A tryptophan on a helix, beside a sheet with an open edge, marked this site on a Fur family transcriptional regulator from Nocardia.

The target sequence was: MVGEYVTPPGMLRWTRQRELIVSTLDAQRGFTTVQELHAQLRREGHRVGISTVYRTLGELERAQRLDVVRQETGERRYQLRRSPRHRHHLICRECGGSAVLDADVVEEWIDELPQITGFTDIRHTLELNGVCTRCLASRHEREC

The starting minibinder, 64 residues long, was: PIDLEVRFTLRDAQGRVLRVEDFSLRIEDPPDPIYNIEVRLYLESDPGEIPVDVEILRLRARPR

The two are predicted to dock like this:
Amino acid sequence: MVGEYVTPPGMLRWTRQRELIVSTLDAQRGFTTVQELHAQLRREGHRVGISTVYRTLGELERAQRLDVVRQETGERRYQLRRSPRHRHHLICRECGGSAVLDADVVEEWIDELPQITGFTDIRHTLELNGVCTRCLASRHEREC
Amino acid sequence: PIDLEVRFTLRDAQGRVLRVEDFSLRIEDPPDPIYNIEVRLYLESDPGEIPVDVEILRLRARPR
């Protein structure tokens, strides 16, 4: 597979750690927390500190390379963005597995709200979550 | 794909209804069936939040 990451000038050391984090994100089935990502990196034998994971995700988020979801607990979950457009997702609350949601009609309606309400600079978060069949099956096995 | 039908109710700070809109949201290629779906729409503006109530009306599985 061709597509090696090209480092911005002056960031060679960060490029290696960044690539490890990006490849681990790319392998995930959905949205992941910093703690889950750090644990996966450790399982794969990488010695990347949790503060480095936080910093790298912040850099990737500022570069618009990530989709981010905030949970009611305040915990953030991340997925590697594969399209330049902002996307909405239906997310499993248990494993973070996700499906893309087509919410263009809601986006269009939200864009009209300033004219209807008089509010300006409206920011929105549209979040959908549930529990997938796989996680329900795992829950059943534990009860037995 | 699955079509999720939802109703959003937009309210002012006093709880009065400003607008009610129904939408059909398409969920593309879910990896597994998903249960116990919750939907939240959060709107923020200066000076504060704009309350939105969400009601799930139905789910429909549709062939492509």

Every structure and every verdict on binding here came from computation rather than experiment. Each step made substitutions in the parent, the best design so far, and only a favorable step replaced it.

We begin with L10→W and Y42→T, which were computed to be unfavorable. On the binder's first strand, W10 pressed against target L113, T117 and F119, where leucine had made only glancing contact. On its third strand, T42 kept the backbone hydrogen bond to target T125 but lost tyrosine's packing there. Either that loss or crowding by tryptophan may have been responsible.

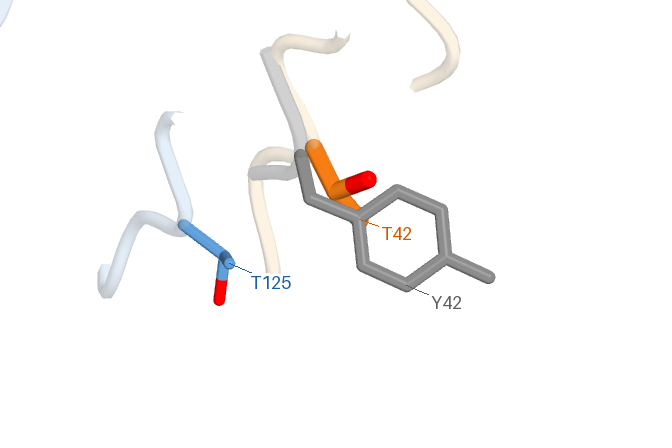
Y42→T beside target T125, with the old side chain gray, the new one orange and target residues blue. These views use one predicted model apiece and draw its polar contacts as dashes; the discussion ignores those that don't recur across predictions.

Next came F8→M and F23→H, computed to be neutral. Both strand positions still covered target V106 and W109, and H23 also retained target V105, suggesting that this helix face did not require phenylalanine.

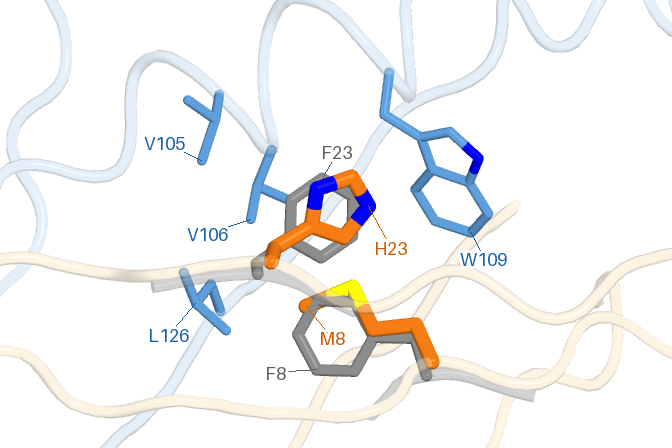
F23→H and F8→M near target V105, V106 and W109.

I34→V with I37→F also made little computed difference. In the binder's loop, the shorter V34 lost target C132, while F37 kept target L90 and added L128. Gain and loss may have cancelled.

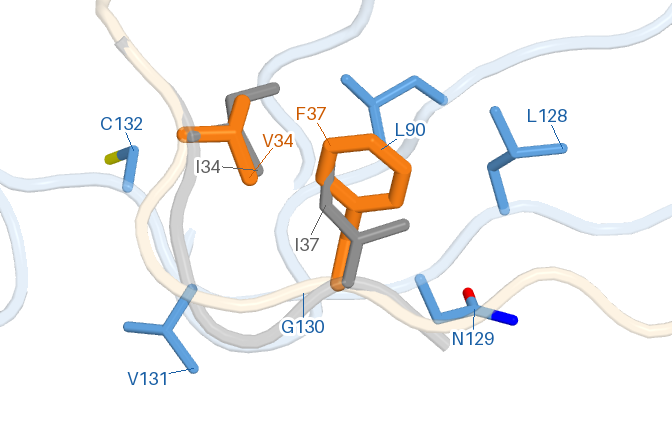
I34→V and I37→F with target L90, L128 and C132.

The pairing of L25→M and P31→K was computed to be favorable, and became the parent. On the second strand, methionine kept target L101 and A103 and extended to V106, plausibly because its flexible chain reached farther into this hydrophobic patch. In the loop, K31 met target R29, whereas proline had only grazed target S98 and A99. Neither substitution could be credited alone.

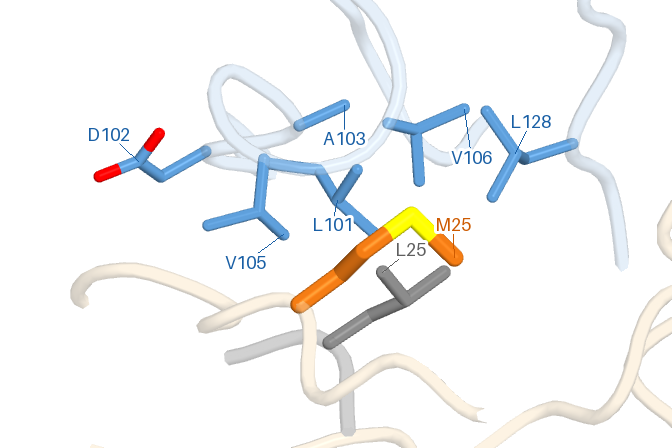
L25→M among target L101, A103 and V106.

I2→M and P47→Q followed, were computed to be favorable, and were carried forward. Binder position 2 had no lasting contact with the target before or after, but the loop's new glutamine settled against target F119. That made Q47 the likelier contributor, though it was not tested alone.

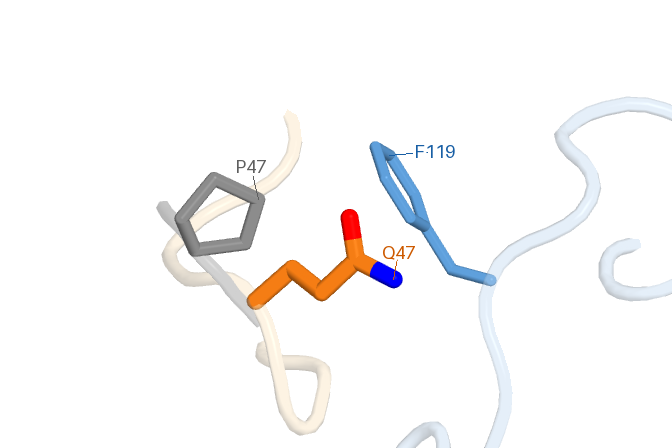
P47→Q beside target F119.

V39→H with E44→Y, both on the third strand, was computed to be strongly unfavorable. Histidine still met target L128, placing a polar ring against a hydrophobic side chain. Tyrosine kept the backbone bond to target R123 but traded the salt bridge for packing against R123 and H124. Burying polarity, losing the charge pair or adding bulk could each have been costly.

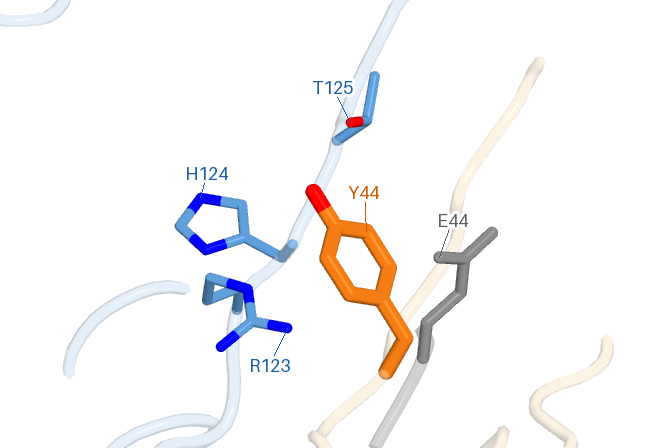
E44→Y alongside target R123, H124 and T125.

For I34→V with I37→L, the computed result was unfavorable. Valine lost target S98, V131 and C132, while leucine merely preserved the contact with target L90. Unlike the earlier phenylalanine, it apparently offered nothing in compensation.

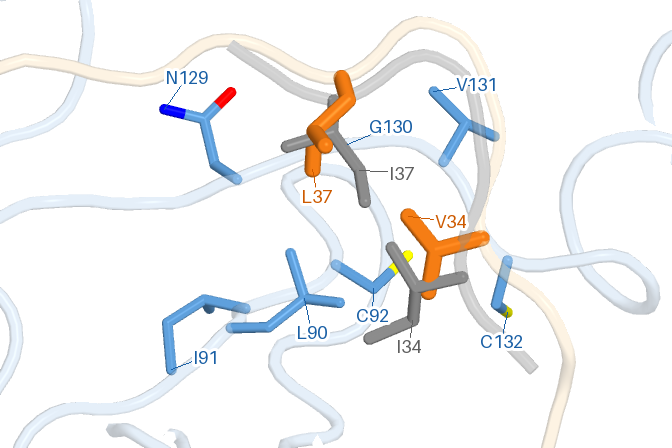
I34→V and I37→L near target L90, G130, V131 and C132.

Then D32→N and Y42→P were computed to be strongly unfavorable. The binder could no longer be placed reliably, so there were no new contacts to read. In the parent, D32 had formed salt bridges with target R29 and R134, and Y42 a backbone bond with target T125. Proline lacks an amide hydrogen and probably disrupted strand pairing, although the lost charge may also have mattered.

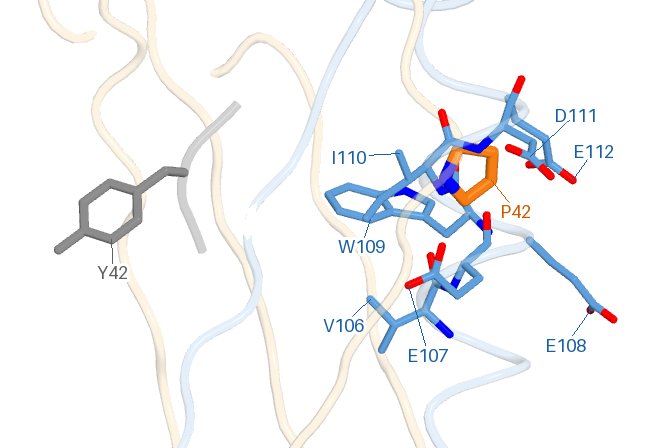
Y42→P laid onto the parent's pose, with target V106 through E112.

The step to L41→M and E44→A was computed to be neutral. Methionine kept target L126 and added I110, while alanine held the backbone bond to target R123 without the salt bridge. That charge pair therefore looked dispensable.

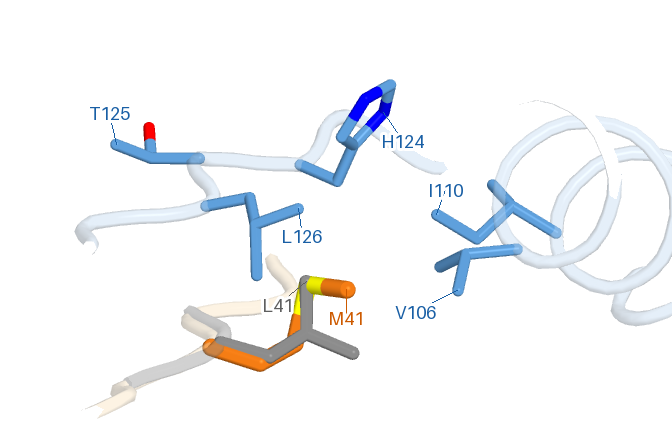
L41→M near target I110 and L126, with the old binder laid onto the new pose.

F23→W and E38→L left the prediction about where it was. Tryptophan covered target V105, V106 and W109 just as phenylalanine had, and leucine preserved the backbone bond to target N129. The larger ring found no new partner.

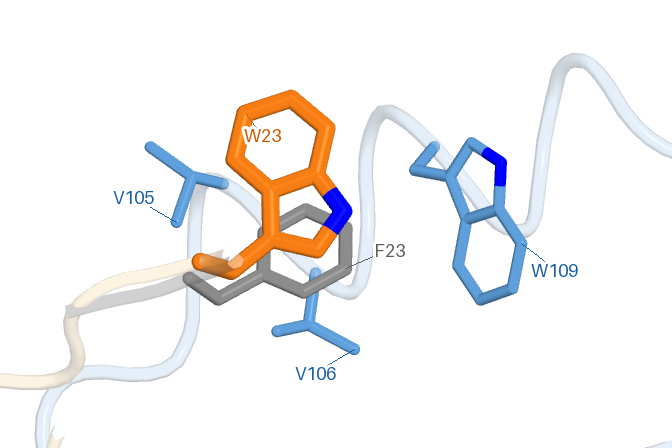
F23→W against target V105, V106 and W109.

F8→L with Y35→R was computed to be neither favorable nor unfavorable. Leucine kept target W109 but lost V106; arginine kept target L136 and the backbone bond to V131 but lost T133. Binder L10 gained contact with target W109, perhaps offsetting those losses.

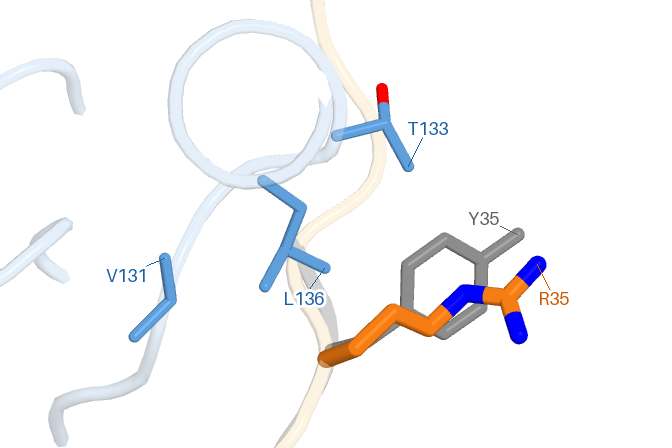
Y35→R beside target V131, T133 and L136.

With R19→I and E38→F, the computed outcome was level again. Isoleucine took arginine's place against target I116, and phenylalanine added packing across target E127 and N129. The contacts did not explain why that extra coverage brought no gain.

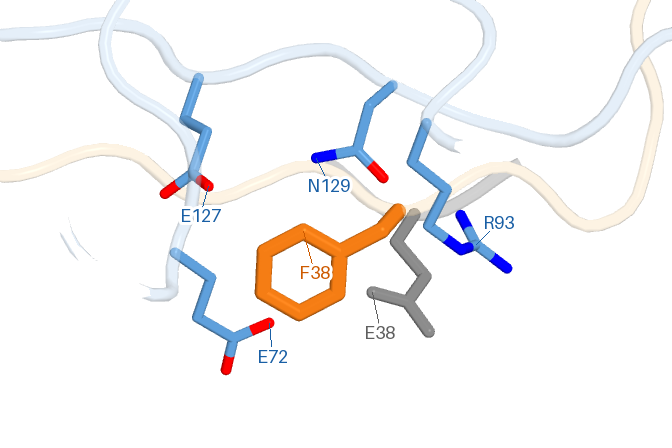
E38→F among target E72, R93, E127 and N129.

I27→L and E38→A were likewise computed to be neutral. On the second strand, leucine met target L90 and L101 as isoleucine had. Even alanine sustained the bond to target N129, as expected for an interaction made by the backbone.

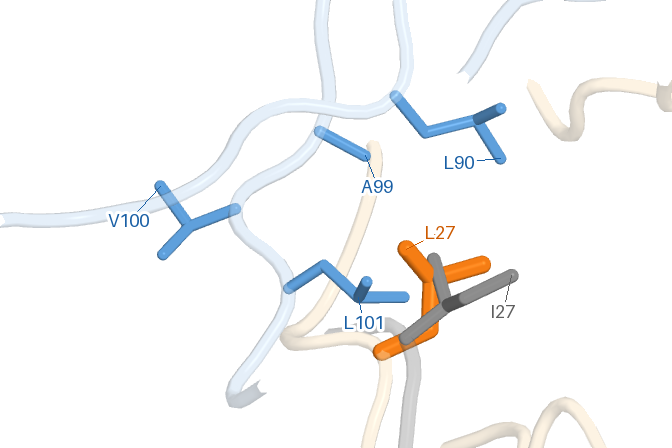
I27→L near target L90 and L101.

F23→L together with D46→S produced no appreciable computed change. Leucine still spanned target V105, V106 and W109, so a ring seemed unnecessary there. In the loop, serine only brushed target D121, against which aspartate had rested.

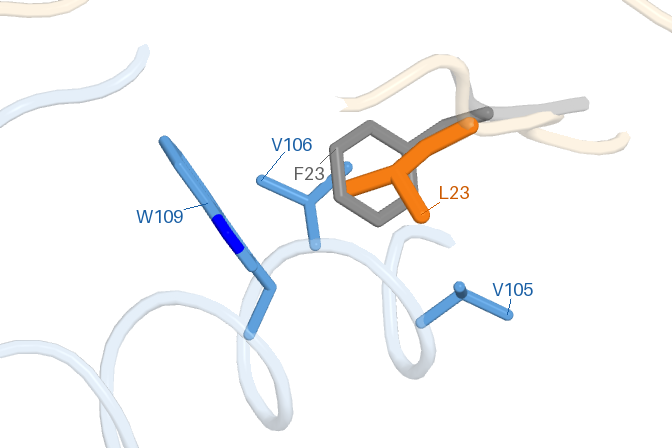
F23→L facing target V105, V106 and W109.

M25→H and N36→D were computed to be strongly unfavorable. Histidine hydrogen-bonded to the backbone of target D102 but lost A103 and V106, and binder R26 lost its own backbone bond to D102. Aspartate added a salt bridge to target R93, although nearby binder P33 and Y35 stopped packing against target T133. A polar ring in the hydrophobic patch seemed the likelier culprit.

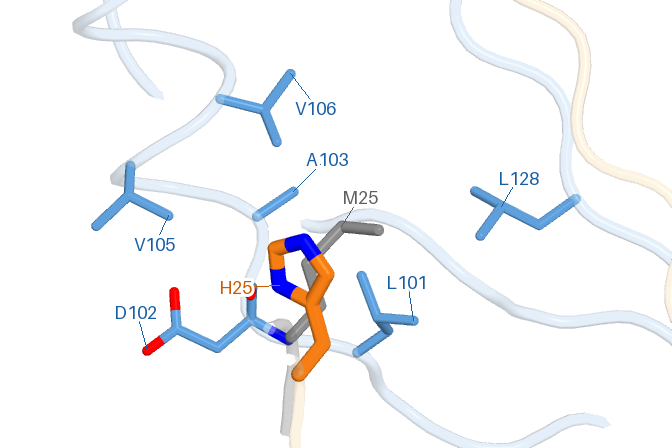
M25→H among target L101, D102, A103 and V106.

The loop substitutions E28→K and I34→T were computed to be unfavorable. Lysine gave up both packing and a backbone bond with target V100. Threonine merely skimmed target V131, where isoleucine had nestled among L90, S98, G130, V131 and C132. Binder P33 also changed partners, suggesting that the loop had shifted.

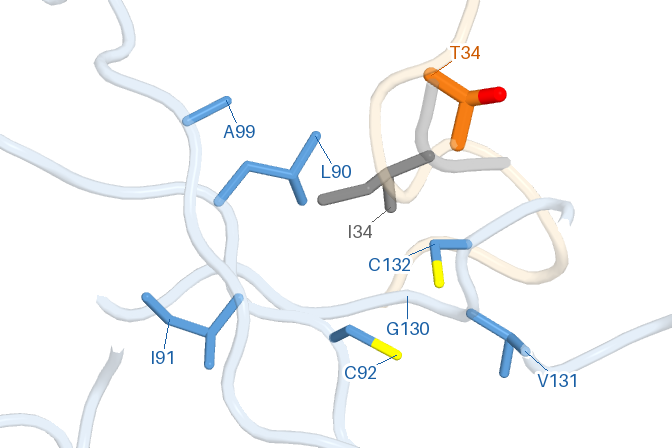
I34→T near target L90, G130, V131 and C132.

E38→D with E44→L came out neutral in the computation. The backbone bonds to target N129 and R123 survived, while the R123 salt bridge vanished. This tolerance pointed toward V39→H as the earlier problem, without excluding tyrosine's bulk at binder position 44.

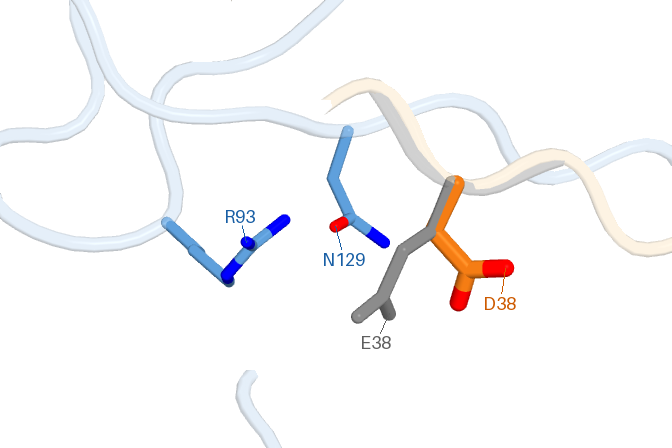
E38→D beside target R93 and N129.

N36→E and D46→A were computed to be favorable, and both were kept. Glutamate retained the backbone hydrogen bond to target R93, formed salt bridges with R93 and R139, and lay against V131; its length plausibly gave it a reach that aspartate had lacked. Alanine stayed against target D121 and gained a backbone bond to T120. Either substitution, or both, could have supplied the benefit.

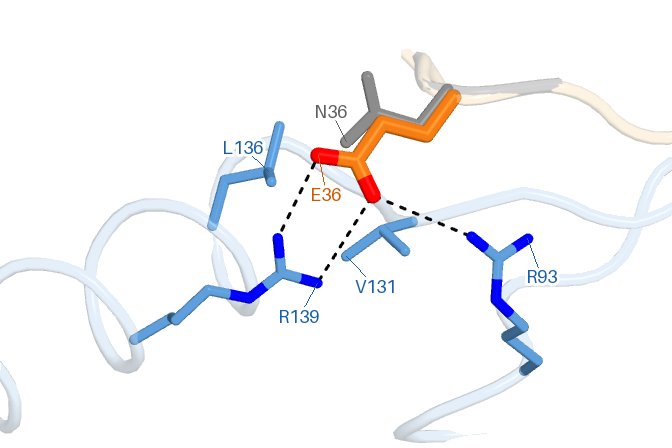
N36→E among target R93, V131 and R139.

That design was the best overall, carrying I2→M, L25→M, P31→K, N36→E, D46→A and P47→Q. It was computed to be far more favorable than the start, with a confidently predicted interface.

Its sequence was: PMDLEVRFTLRDAQGRVLRVEDFSMRIEDPKDPIYEIEVRLYLESAQGEIPVDVEILRLRARPR

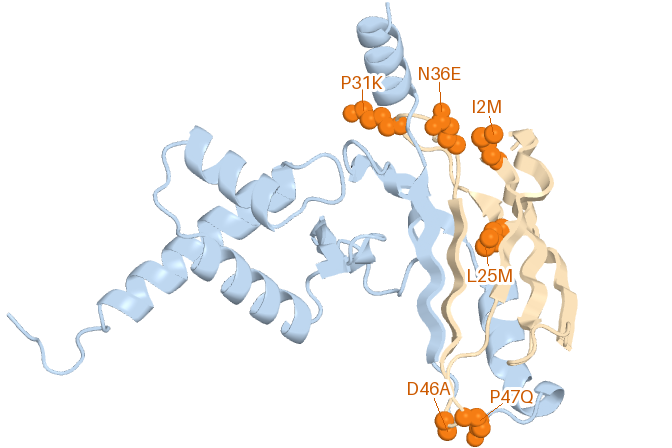
The final complex, with the target pale blue, the binder pale orange and side chains changed from the start as orange spheres.

So what did this target want? The predictions favored a binder strand, positions 38 to 44, paired by its backbone with target R123 to N129, and carrying hydrophobic V39, L41 and L43 alongside Y42. They favored nonpolar coverage around target W109 from binder positions 8 and 23, with considerable freedom of shape, and even histidine was tolerated at 23. Near target L90, L101 and V106, the best design used methionine at 25 and isoleucines at 27, 34 and 37. In its loops, the gains came with glutamate at 36 reaching the target's arginines, alanine at 46 and glutamine at 47, each introduced as part of a pair. Binder positions 38 and 44 accepted varied side chains.

The changes to avoid, also inferred from paired substitutions, were proline in the pairing strand, histidine at 25 or 39, and a smaller residue at 34 without compensating packing nearby. Tryptophan at 10, lysine at 28, asparagine at 32, threonine at 42 and tyrosine at 44 remained under suspicion as well.